Designing a minibinder against an AAA+ ATPase domain-containing protein

The target is an AAA+ ATPase domain-containing protein from Pseudomonadota, or possibly one domain of it: MLIVFAGRPGVGKTTLAKYLAVKLQTVYLRVDTIEQALIDSGDIAKENMGGAGYFVAYAIAKENLKMRQTVIADSVNPITLTRTAWDQVAKVSKVPIFNIEVICSDQAEHRNRVETRQVDIENLQLPSWQSVLDREYEHFNDVDLQIDTAHYTVEQAVDLIMSSISKIK

The starting minibinder is: MSEEDREFLREVEEYFERYAKLRAELARRARESEDPKAAARAFERFQLAYPLLLFLLLFGKDEDGDIDPETIKVMREILEELRKME

Predicted structure:
């Protein structure tokens, strides 16, 4: 199956996605990792990245899904275009999709996380709080599960996701 | 597929031939814009729309080599989004 995360930077999305990937022993795809690797190669400047990271993620996801591997997709996933893209990856691969939106309803805590979090990808530039506010992020109307990290621990959230996914199978 | 759909797919292919120039021009407009927030949002939408359209062109074919009508409809909507940014 394809498990797709969405959430603004700093909400705790990547922490959840990585924990879930370990628990389920899945393929884990993070768009930030792909993009930073391309920049670090020296062949793609950051300003010329375009959609390359997303396209690589879609192609690798399709290939692994067709080999009957579960894939976790970790990106901001901010708008209908990217959400439709993951739906099309699942459709082309003939597998079910499960969409998880991660939010942090405590705005002060969300800001603190954005401003104080440490990078887990070498050379990755983290966004400022103002950049997070300025980036377009559409309301996710049709999400299968919403997790508020102001109210759920990582362990509680992962248990809820695993329970919800097991009922689909 | 209909003749109209085949002509559309040719139009998509021609759009990809122009992509590098369009991206460079849109990036320049975003840097020079009097409303940089709106320009950055538009440029991001362009960057996110392109890989979906490319994915469907390359991998969206069925067993008969055709792209189904629902997928063509999605591709038309994406191309409309991309062209609004020209």
């Amino acid at each position: 199956m394809l498990i797709v995360f969405a959430g603004r930077p700093g909400v705790g999305k990547t922490t959840l996605a990585k924990y879930l990937a370990v628990k389920l022993q899945t393929v884990y795809l993070r768009v930030d990792t792909i993009e930073q690797a391309l920049i670090d190669s020296g062949d793609i400047a950051k300003e010329n990245m375009g959609g390359a990271g997303y396209f690589v993620a879609y192609a690798i996801a399709k290939e692994n899904l067709k080999m009957r591997q579960t894939v976790i997709a970790d990106s901001v996933n901010p708008i209908t275009l990217t959400r439709t893209a993951w739906d099309q990856v699942a459709k082309v691969s003939k597998v079910p999709i499960f969409n998880i939106e991660v939010i942090c309803s405590d705005q002060a805590e969300h800001r603190n996380r954005v401003e104080t979090r440490q990078v887990d990808i070498e050379n990755l530039q983290l966004p400022s709080w103002q950049s997070v506010l300025d980036r377009e992020y559409e309301h996710f109307n049709d999400v299968d599960l919403q997790i508020d990290t102001a109210h759920y621990t990582v362990e509680q959230a992962v248990d809820l996701i695993m329970s919800s996914i097991s009922k689909i199978k | 597929m209909s003749e109209e759909d085949r002509e559309f797919l040719r139009e998509v292919e021609e759009y990809f031939e122009r992509y590098a120039k369009l991206r460079a021009e849109l990036a320049r407009r975003a840097r020079e814009s009097e409303d940089p927030k709106a320009a950055a949002r538009a440029f991001e939408r362009f960057q996110l729309a392109y890989p979906l359209l490319l994915f469907l062109l390359l991998f969206g074919k069925d067993e008969d080599g055709d792209i189904d009508p629902e997928t063509i409809k999605v591709m038309r909507e994406i191309l409309e989004e991309l062209r609004k940014m020209e």

All structures and effects on binding described here are computed, not measured.

1. How, does R23A/E44R/Q47H/L52A change binding to the target? It leaves predicted binding about as it is, so we keep the starting design. The binder gives up Arg23's hydrogen bond to the backbone of target Asn48 and Glu44's salt bridge with target Arg135. Its Leu52, which lay against the target's Thr84, Ala85 and Gln88, shrinks to reach only Ala85. Either these contacts are dispensable or gains elsewhere offset them, such as a salt bridge from binder Arg41 to target Glu136.

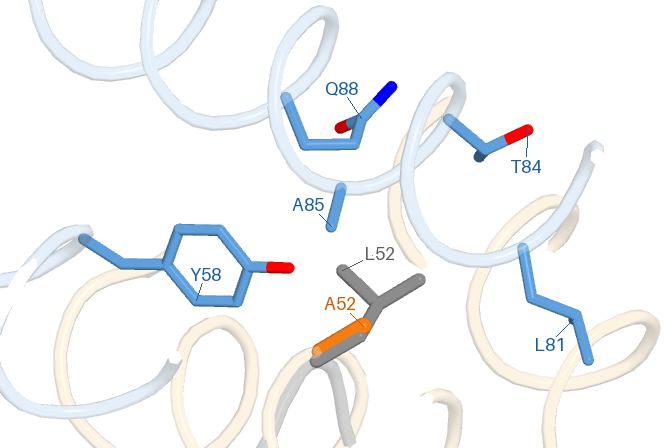
L52A is shown with the old side chain in gray, the new one in orange, and target residues including Thr84, Ala85 and Gln88 in blue. The close-ups each come from a single predicted structure, whose polar contacts are dashed; the text counts only contacts that most of the models share.

2. Does R23A/P51A/L52V/E77R do anything to binding at all? Yes, it is predicted to weaken it. In the binder's second helix, Pro51 touched the target's Gly51, Tyr54, Phe55 and Tyr58, whereas alanine keeps only the glycine. Binder Val52 rests on target Leu81 and Ala85, and the new Arg77 finds no lasting partner. The lost aromatic packing is a tempting explanation, but four simultaneous mutations cannot establish it.

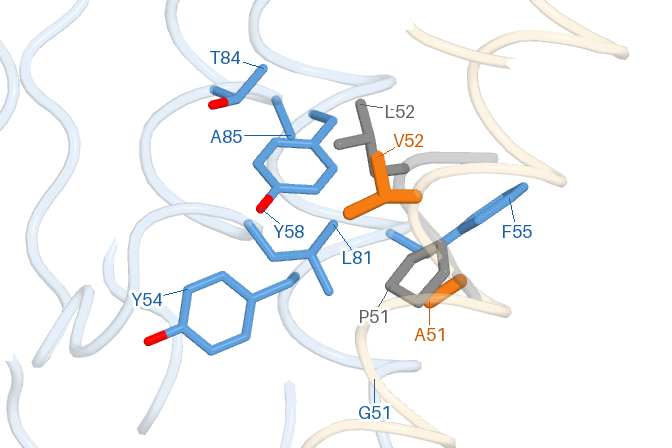
L52V and P51A appear beside the target's Gly51, Tyr54, Phe55, Tyr58, Leu81 and Ala85.

3. If R41H/R45Y/A49T/F59D were built, would it beat the starting design at binding the target? Probably not; it is expected to fall short. Tyrosine at binder position 45 still lies against target Ile79 but cannot reproduce arginine's salt bridges with Glu136 and Glu138. Binder Asp59 pairs with target Lys62, yet loses the contact its predecessor's ring made with target Phe55. The new charge pair may be poor compensation for those losses.

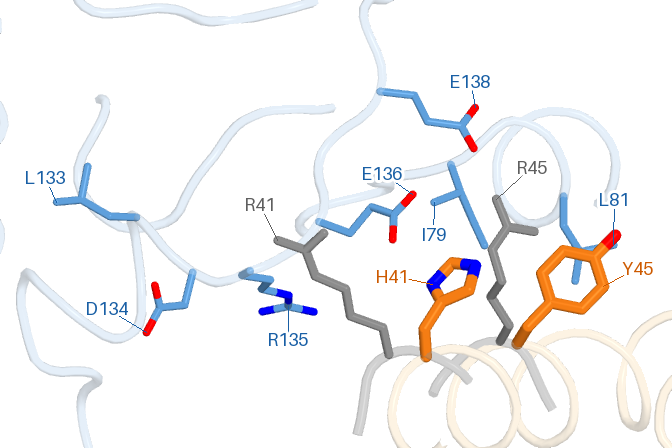
R45Y and R41H are drawn with the target's Ile79, Asp134, Glu136 and Glu138.

4. What does Q47H/P51A/F59Y/T71I do to binding? It boosts predicted binding, and this candidate becomes the best design so far. Binder Tyr59 keeps a ring against the target's Phe55 and Lys62 and also reaches its Ala59. On the binder's third helix, Ile71 trades a hydrogen bond for packing against target Lys91, whose long hydrocarbon stem can suit a nonpolar neighbor. No single mutation can claim the gain, but P51A is evidently compatible with it.

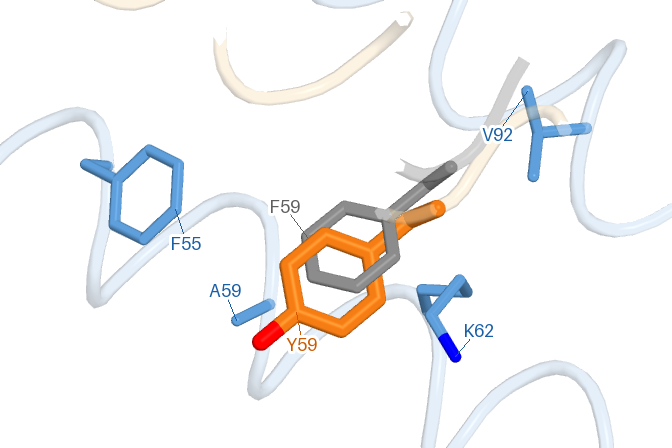
F59Y is seen with the target's Phe55, Ala59, Lys62 and Val92.

5. Does adding F43L/L52A/L54A/L58R make any difference? Yes, it strengthens modelled binding, and these mutations are carried forward too. Binder Ala52 only grazes the target where leucine pressed on Thr84 and Ala85, while Ala54 retains its contact with target Phe55. Neither Leu43 nor Arg58 of the binder has a steady partner across the interface. Smaller side chains may let the second helix settle better, since binder Leu48 now reaches target Ile79 and binder Tyr59 gains a backbone hydrogen bond to target Lys62.

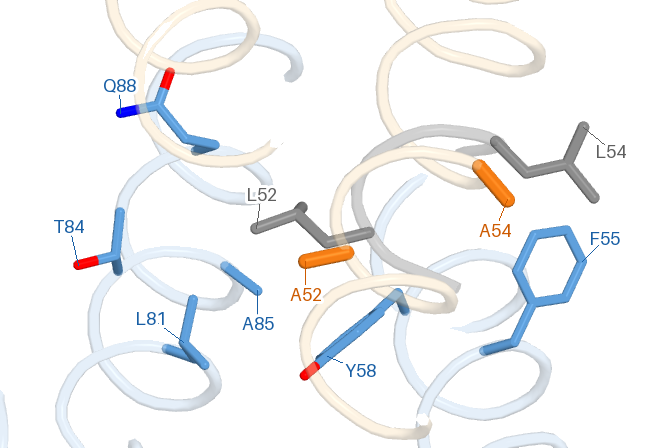
L52A and L54A are shown near the target's Phe55, Tyr58, Thr84 and Ala85.

6. Would E44R/R45Y/L56G/Y59H, once made, outdo this new best design so far? Probably not; it is predicted to bind less well. Replacing binder Arg45 again removes the salt bridges to target Glu136 and Glu138, and Gly56 has no side chain to lay against target Gln88 as leucine did. Glycine may also loosen the helix. Binder His59 keeps the backbone hydrogen bond but no longer reaches target Ala59.

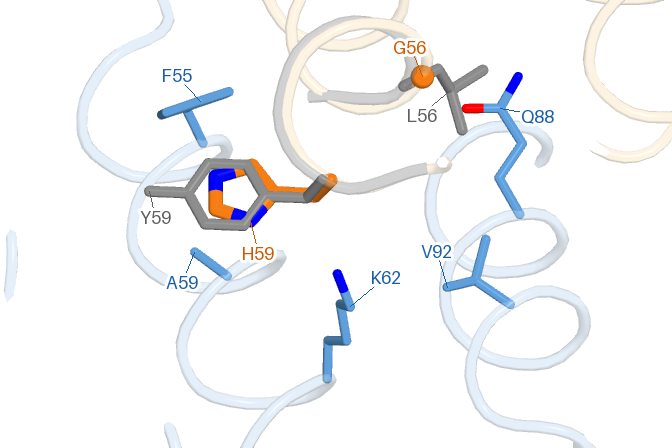
Y59H and L56G appear with the target's Phe55, Ala59, Lys62 and Gln88.

7. How does R23K/E44Y/F55I/Y59F change binding? It erodes predicted binding severely. The binder's Phe55 spread across the target's Phe55, Tyr58, Ala59, Lys62 and Val89, and isoleucine fails to reach the last two. Binder Phe59 also slips off target Phe55, and the salt bridge to target Arg135 disappears. A broad ring plausibly covers this largely nonpolar patch better than a branched chain does.

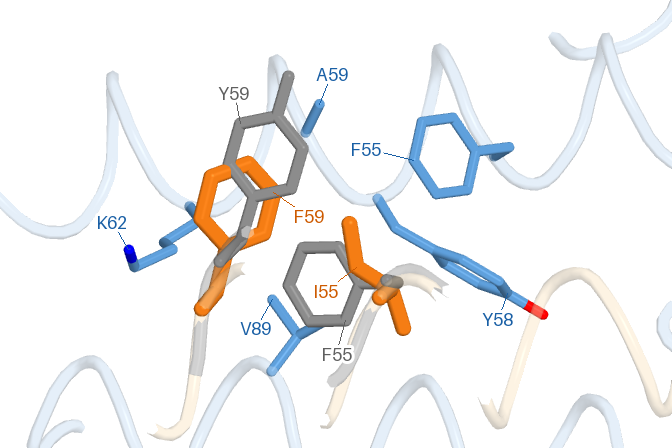
F55I and Y59F are drawn among the target's Phe55, Tyr58, Ala59, Lys62 and Val89.

8. Is binding affected at all by K37R/E44D/F55V/E81I? Yes, it is computed to be far weaker. Binder Arg37 preserves the salt bridge with target Asp134, and Ile81 still touches target Leu81, but the shorter Asp44 loses target Arg135. Valine at binder position 55 holds only the target's Phe55 and Tyr58. A second large drop on shrinking this ring suggests that it is an anchor.

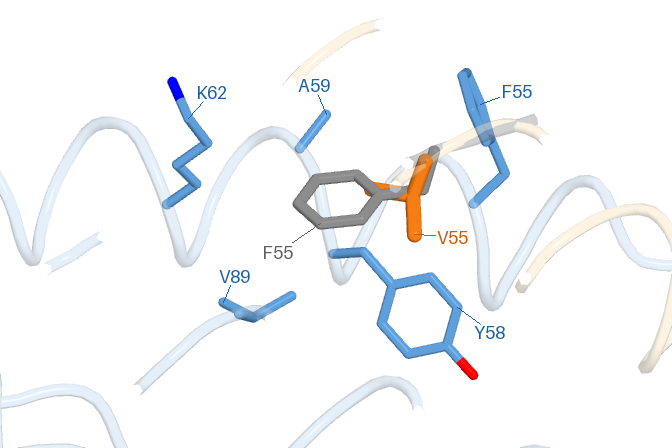
F55V is shown facing the target's Phe55, Tyr58, Ala59, Lys62 and Val89.

9. Suppose we built R23H/A49F/A51L/A52F: would it beat the best design so far? Very unlikely; the prediction falls far short. The binder's Ala49 sat against target Leu81, its Ala51 against target Gly51, and its Ala52 just brushed the surface. Enlarging all three could hold the second helix away from the target. That remains a guess, because this candidate cannot be placed reliably enough to read its contacts.

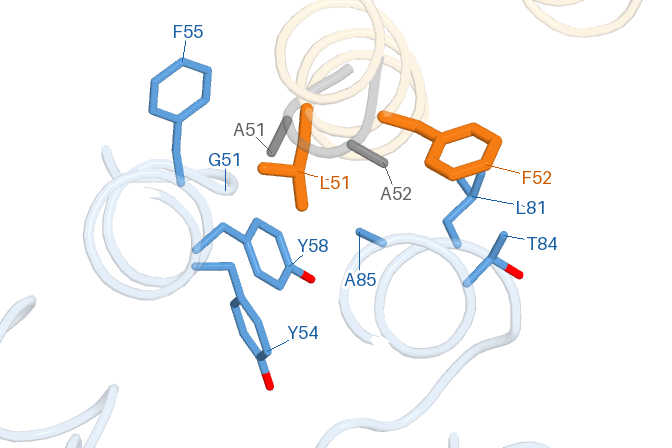
A51L and A52F appear with the target's Gly51, Tyr54, Tyr58, Leu81 and Ala85.

10. What, briefly, is the effect of E44K/L56G/Y59F/I71V? It lowers predicted binding. Reversing the charge at binder position 44 breaks the salt bridge with target Arg135, and Gly56 hardly reaches target Gln88. Binder Phe59 still packs well but lacks the backbone hydrogen bond to target Lys62, while Val71 adds a contact with target Val92. Binder Leu48 also leaves target Ile79, so the cost may be spread along the helix.

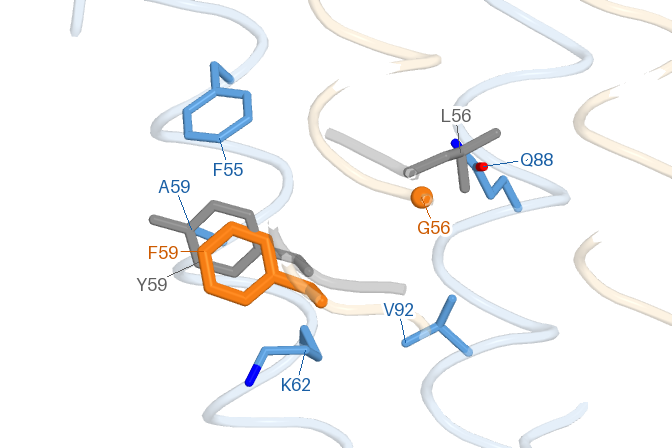
Y59F and L56G are seen beside the target's Phe55, Ala59, Lys62 and Gln88.

11. Does E44D/A52E/L56F/E81D move binding either way? Yes, modelled binding weakens. Shortening the binder's glutamates at 44 and 81 withdraws them from target Arg135 and Leu81, respectively. Binder Phe56 keeps target Gln88 and adds Ala85, which the new Glu52 also touches. Setting a carboxylate against that nonpolar residue, with no salt bridge in return, may cost more than the extra packing provides.

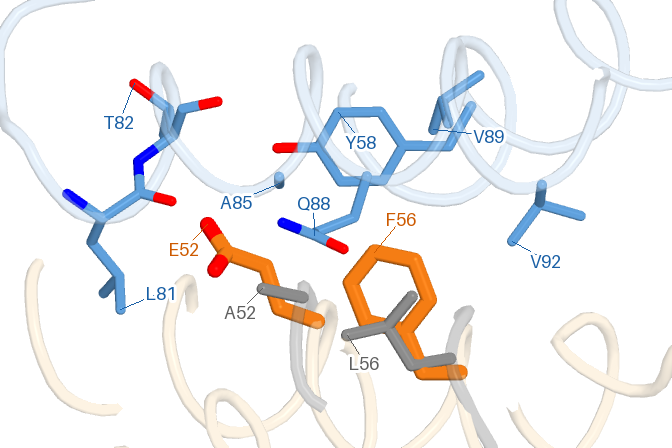
A52E and L56F are drawn with the target's Leu81, Ala85, Gln88 and Val89.

12. Would a binder carrying R45Q/A54L/L56Q/Y59F surpass the best design so far? Probably not; it is expected to trail by a wide margin. Binder Leu54 and Gln56 keep their positions' partners, target Phe55 and Gln88. Neutral Gln45, however, only skims the target where arginine paired with Glu136 and Glu138. Binder Phe59 loses target Ala59 and the backbone hydrogen bond, so weakening at both ends of the interface may explain the size of the drop.

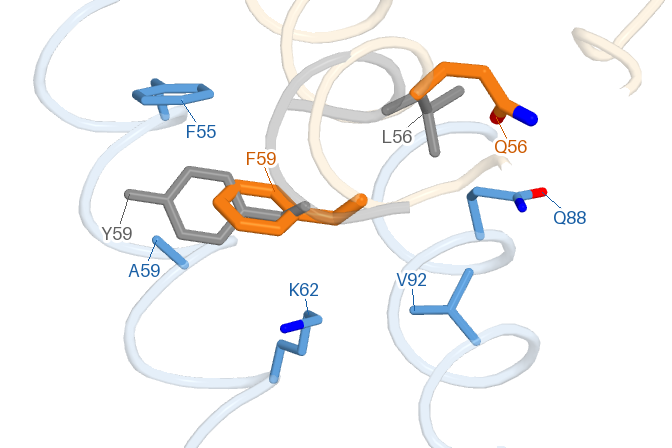
Y59F and L56Q are shown alongside the target's Phe55, Ala59, Lys62 and Gln88.

13. How does binding respond to A49G/A51V/A54M/E70D? It is predicted to stay about the same, and the mutations are not kept. Binder Gly49 nearly lets go of target Leu81, while Val51 gains target Phe55 and Met54 remains against that same ring. Binder Asp70 preserves the salt bridge to target Lys91. Small gains and losses seem to cancel, even though binder Tyr59's backbone hydrogen bond is among the losses.

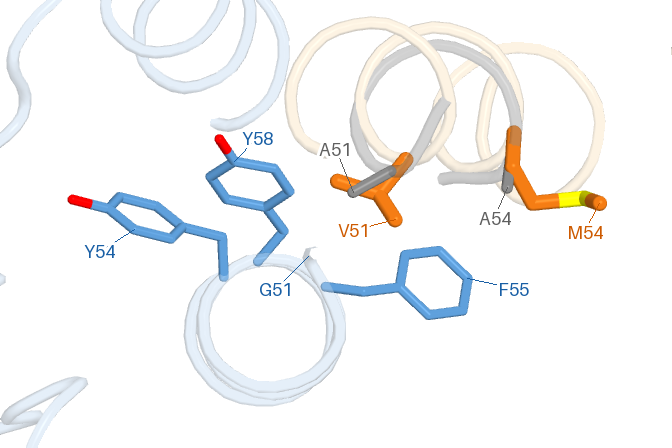
A51V and A54M appear near the target's Gly51, Tyr54, Phe55 and Tyr58.

14. Does R45M/Y59E/V74T/E81Y matter for binding? Yes, it greatly weakens it in the prediction. Binder Met45 keeps the nonpolar contact with target Ile79 but offers no charge to Glu136 and Glu138. Binder Glu59 forms a salt bridge with target Lys62 while abandoning the target's Phe55 and Ala59, and Thr74 adds a hydrogen bond to target Gln88. As in the third candidate, new polar contacts apparently cannot replace the arginine and the ring together.

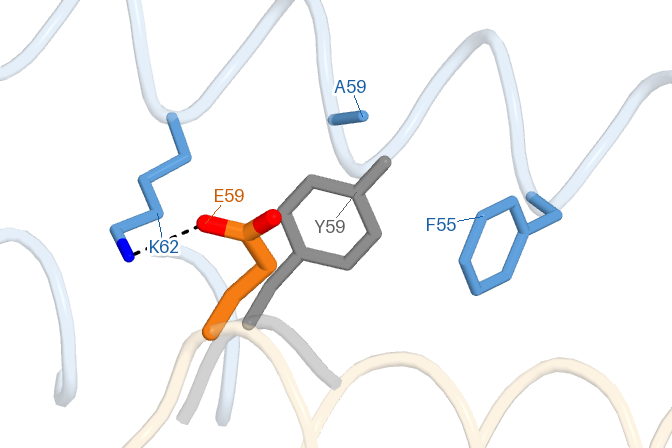
Y59E is drawn with the target's Phe55, Ala59 and Lys62.

15. Assuming R23K/E44G/R45T/E81W were made, would it bind better than the best design so far? Probably not; its predicted binding is lower. Binder Gly44 and Thr45 forfeit the salt bridges to the target loop bearing Arg135, Glu136 and Glu138, though threonine still meets Ile79. Binder Lys23 scarcely reaches target Asn48, and Trp81 simply keeps target Leu81. Lost charge pairing is a likely cause, perhaps compounded by two residues less suited to a helix.

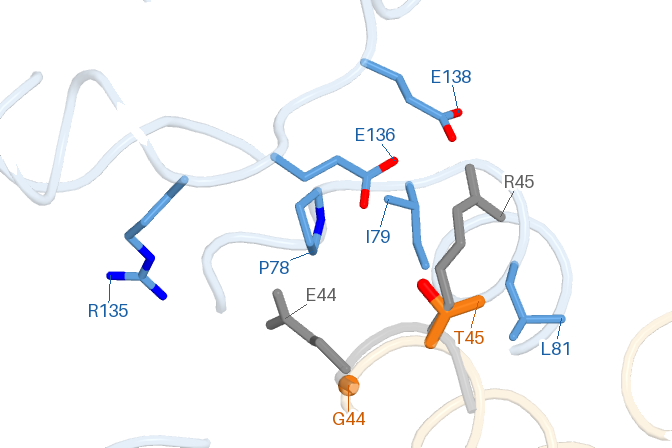
R45T and E44G are shown by the target's Ile79, Arg135, Glu136 and Glu138.

16. In short, what does R23A/E44R/K73A/E77Q do to binding? It leaves computed binding essentially unchanged, so the best design so far stands. Binder positions 73 and 77 have no steady partner before or after. Binder Ala23 loses target Asn48, and Arg44 exchanges the salt bridge with target Arg135 for a hydrogen bond to the backbone of target Gly50. Together with the first candidate, this suggests that the binder's Arg23 and Glu44 are replaceable.

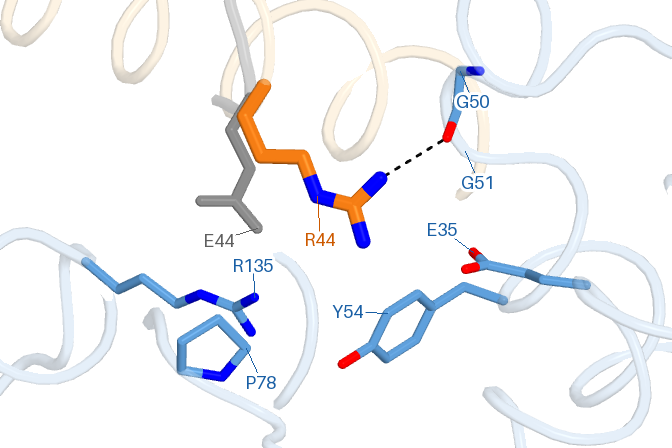
E44R appears with the target's Glu35, Gly50, Tyr54 and Arg135.

17. Does H47Q/A52Y/A54L/I71V alter binding at all? Yes, it is expected to weaken it. Binder Gln47 and Leu54 keep their contacts with target Gly50 and Phe55, and Tyr52 now covers the target's Leu81, Thr84, Ala85 and Gln88. Meanwhile the binder's third helix loses its packing on target Lys91, Gln88 and Leu81, from positions 71, 74 and 81. The bulky tyrosine may win its contacts at its neighbors' expense, though the shorter Val71 could contribute.

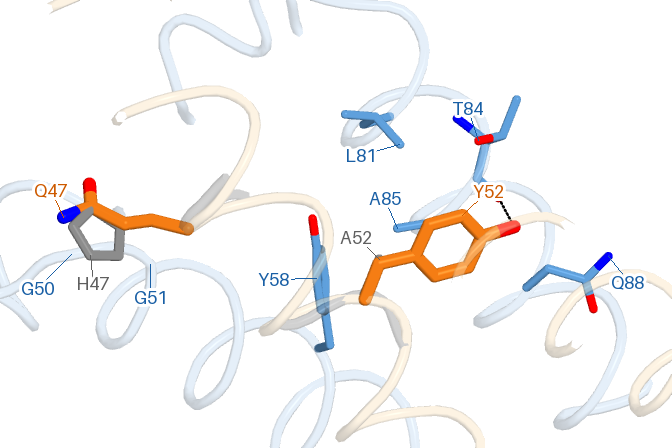
A52Y and H47Q are seen with the target's Gly50, Leu81, Thr84, Ala85 and Gln88.

18. If we made R23V/A49L/I71R/E81A, would it overtake the best design so far? Very unlikely; it is predicted to bind far worse. No dependable arrangement of the complex emerges, so we can reason only from the old contacts. Leucine at binder position 49 may crowd target Leu81, and Arg71 would bring a positive charge to where isoleucine lay against the target's positively charged Lys91.

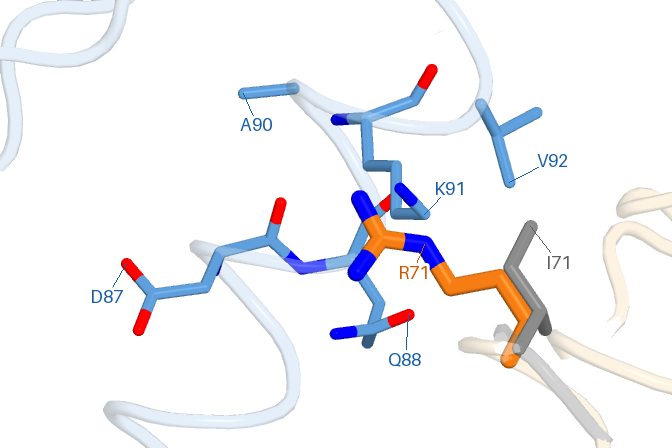
I71R, with the candidate laid onto the earlier design's pose, is shown near the target's Asp87, Gln88, Lys91 and Val92.

The best design overall is the fifth candidate, which combines Q47H/P51A/F59Y/T71I with F43L/L52A/L54A/L58R and is predicted to bind far better than the start: MSEEDREFLREVEEYFERYAKLRAELARRARESEDPKAAARALERFHLAYAALAFLLRYGKDEDGDIDPEIIKVMREILEELRKME

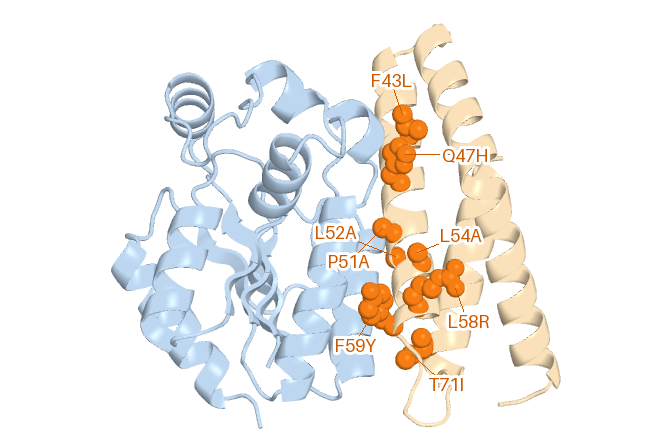
The whole final complex is shown with the target in pale blue, the binder in pale orange, and side chains that differ from the start as orange spheres.

So what does this target want from a binder? Because mutations always came in groups, the answer rests on recurring patterns. The predictions favor a second helix with phenylalanine at 55 and tyrosine at 59, covering the target's patch around Phe55, Ala59 and Lys62, and with arginine at 45 to pair with target Glu136 and Glu138. Leucine at binder position 56, against target Gln88, also seems worth keeping. Binder Leu48 lies on the target's Tyr54, Ile79 and Thr82, though it was never varied.

Between these anchors, the predictions favor small side chains: alanine at binder positions 49, 51, 52 and 54, with some latitude at 51 and 54. Around the edges, the best design offers a positive charge at 37 for target Asp134, and an acid at 70 with isoleucine at 71 for target Lys91. Binder positions 23 and 44 appear more negotiable than their contacts suggest.

The predictions disfavor shrinking the binder's ring at 55, removing the positive charge at 45, placing an acid at 59 or glycine at 56, and adding bulk at 49 or 52, even when the larger residue touches more of the target.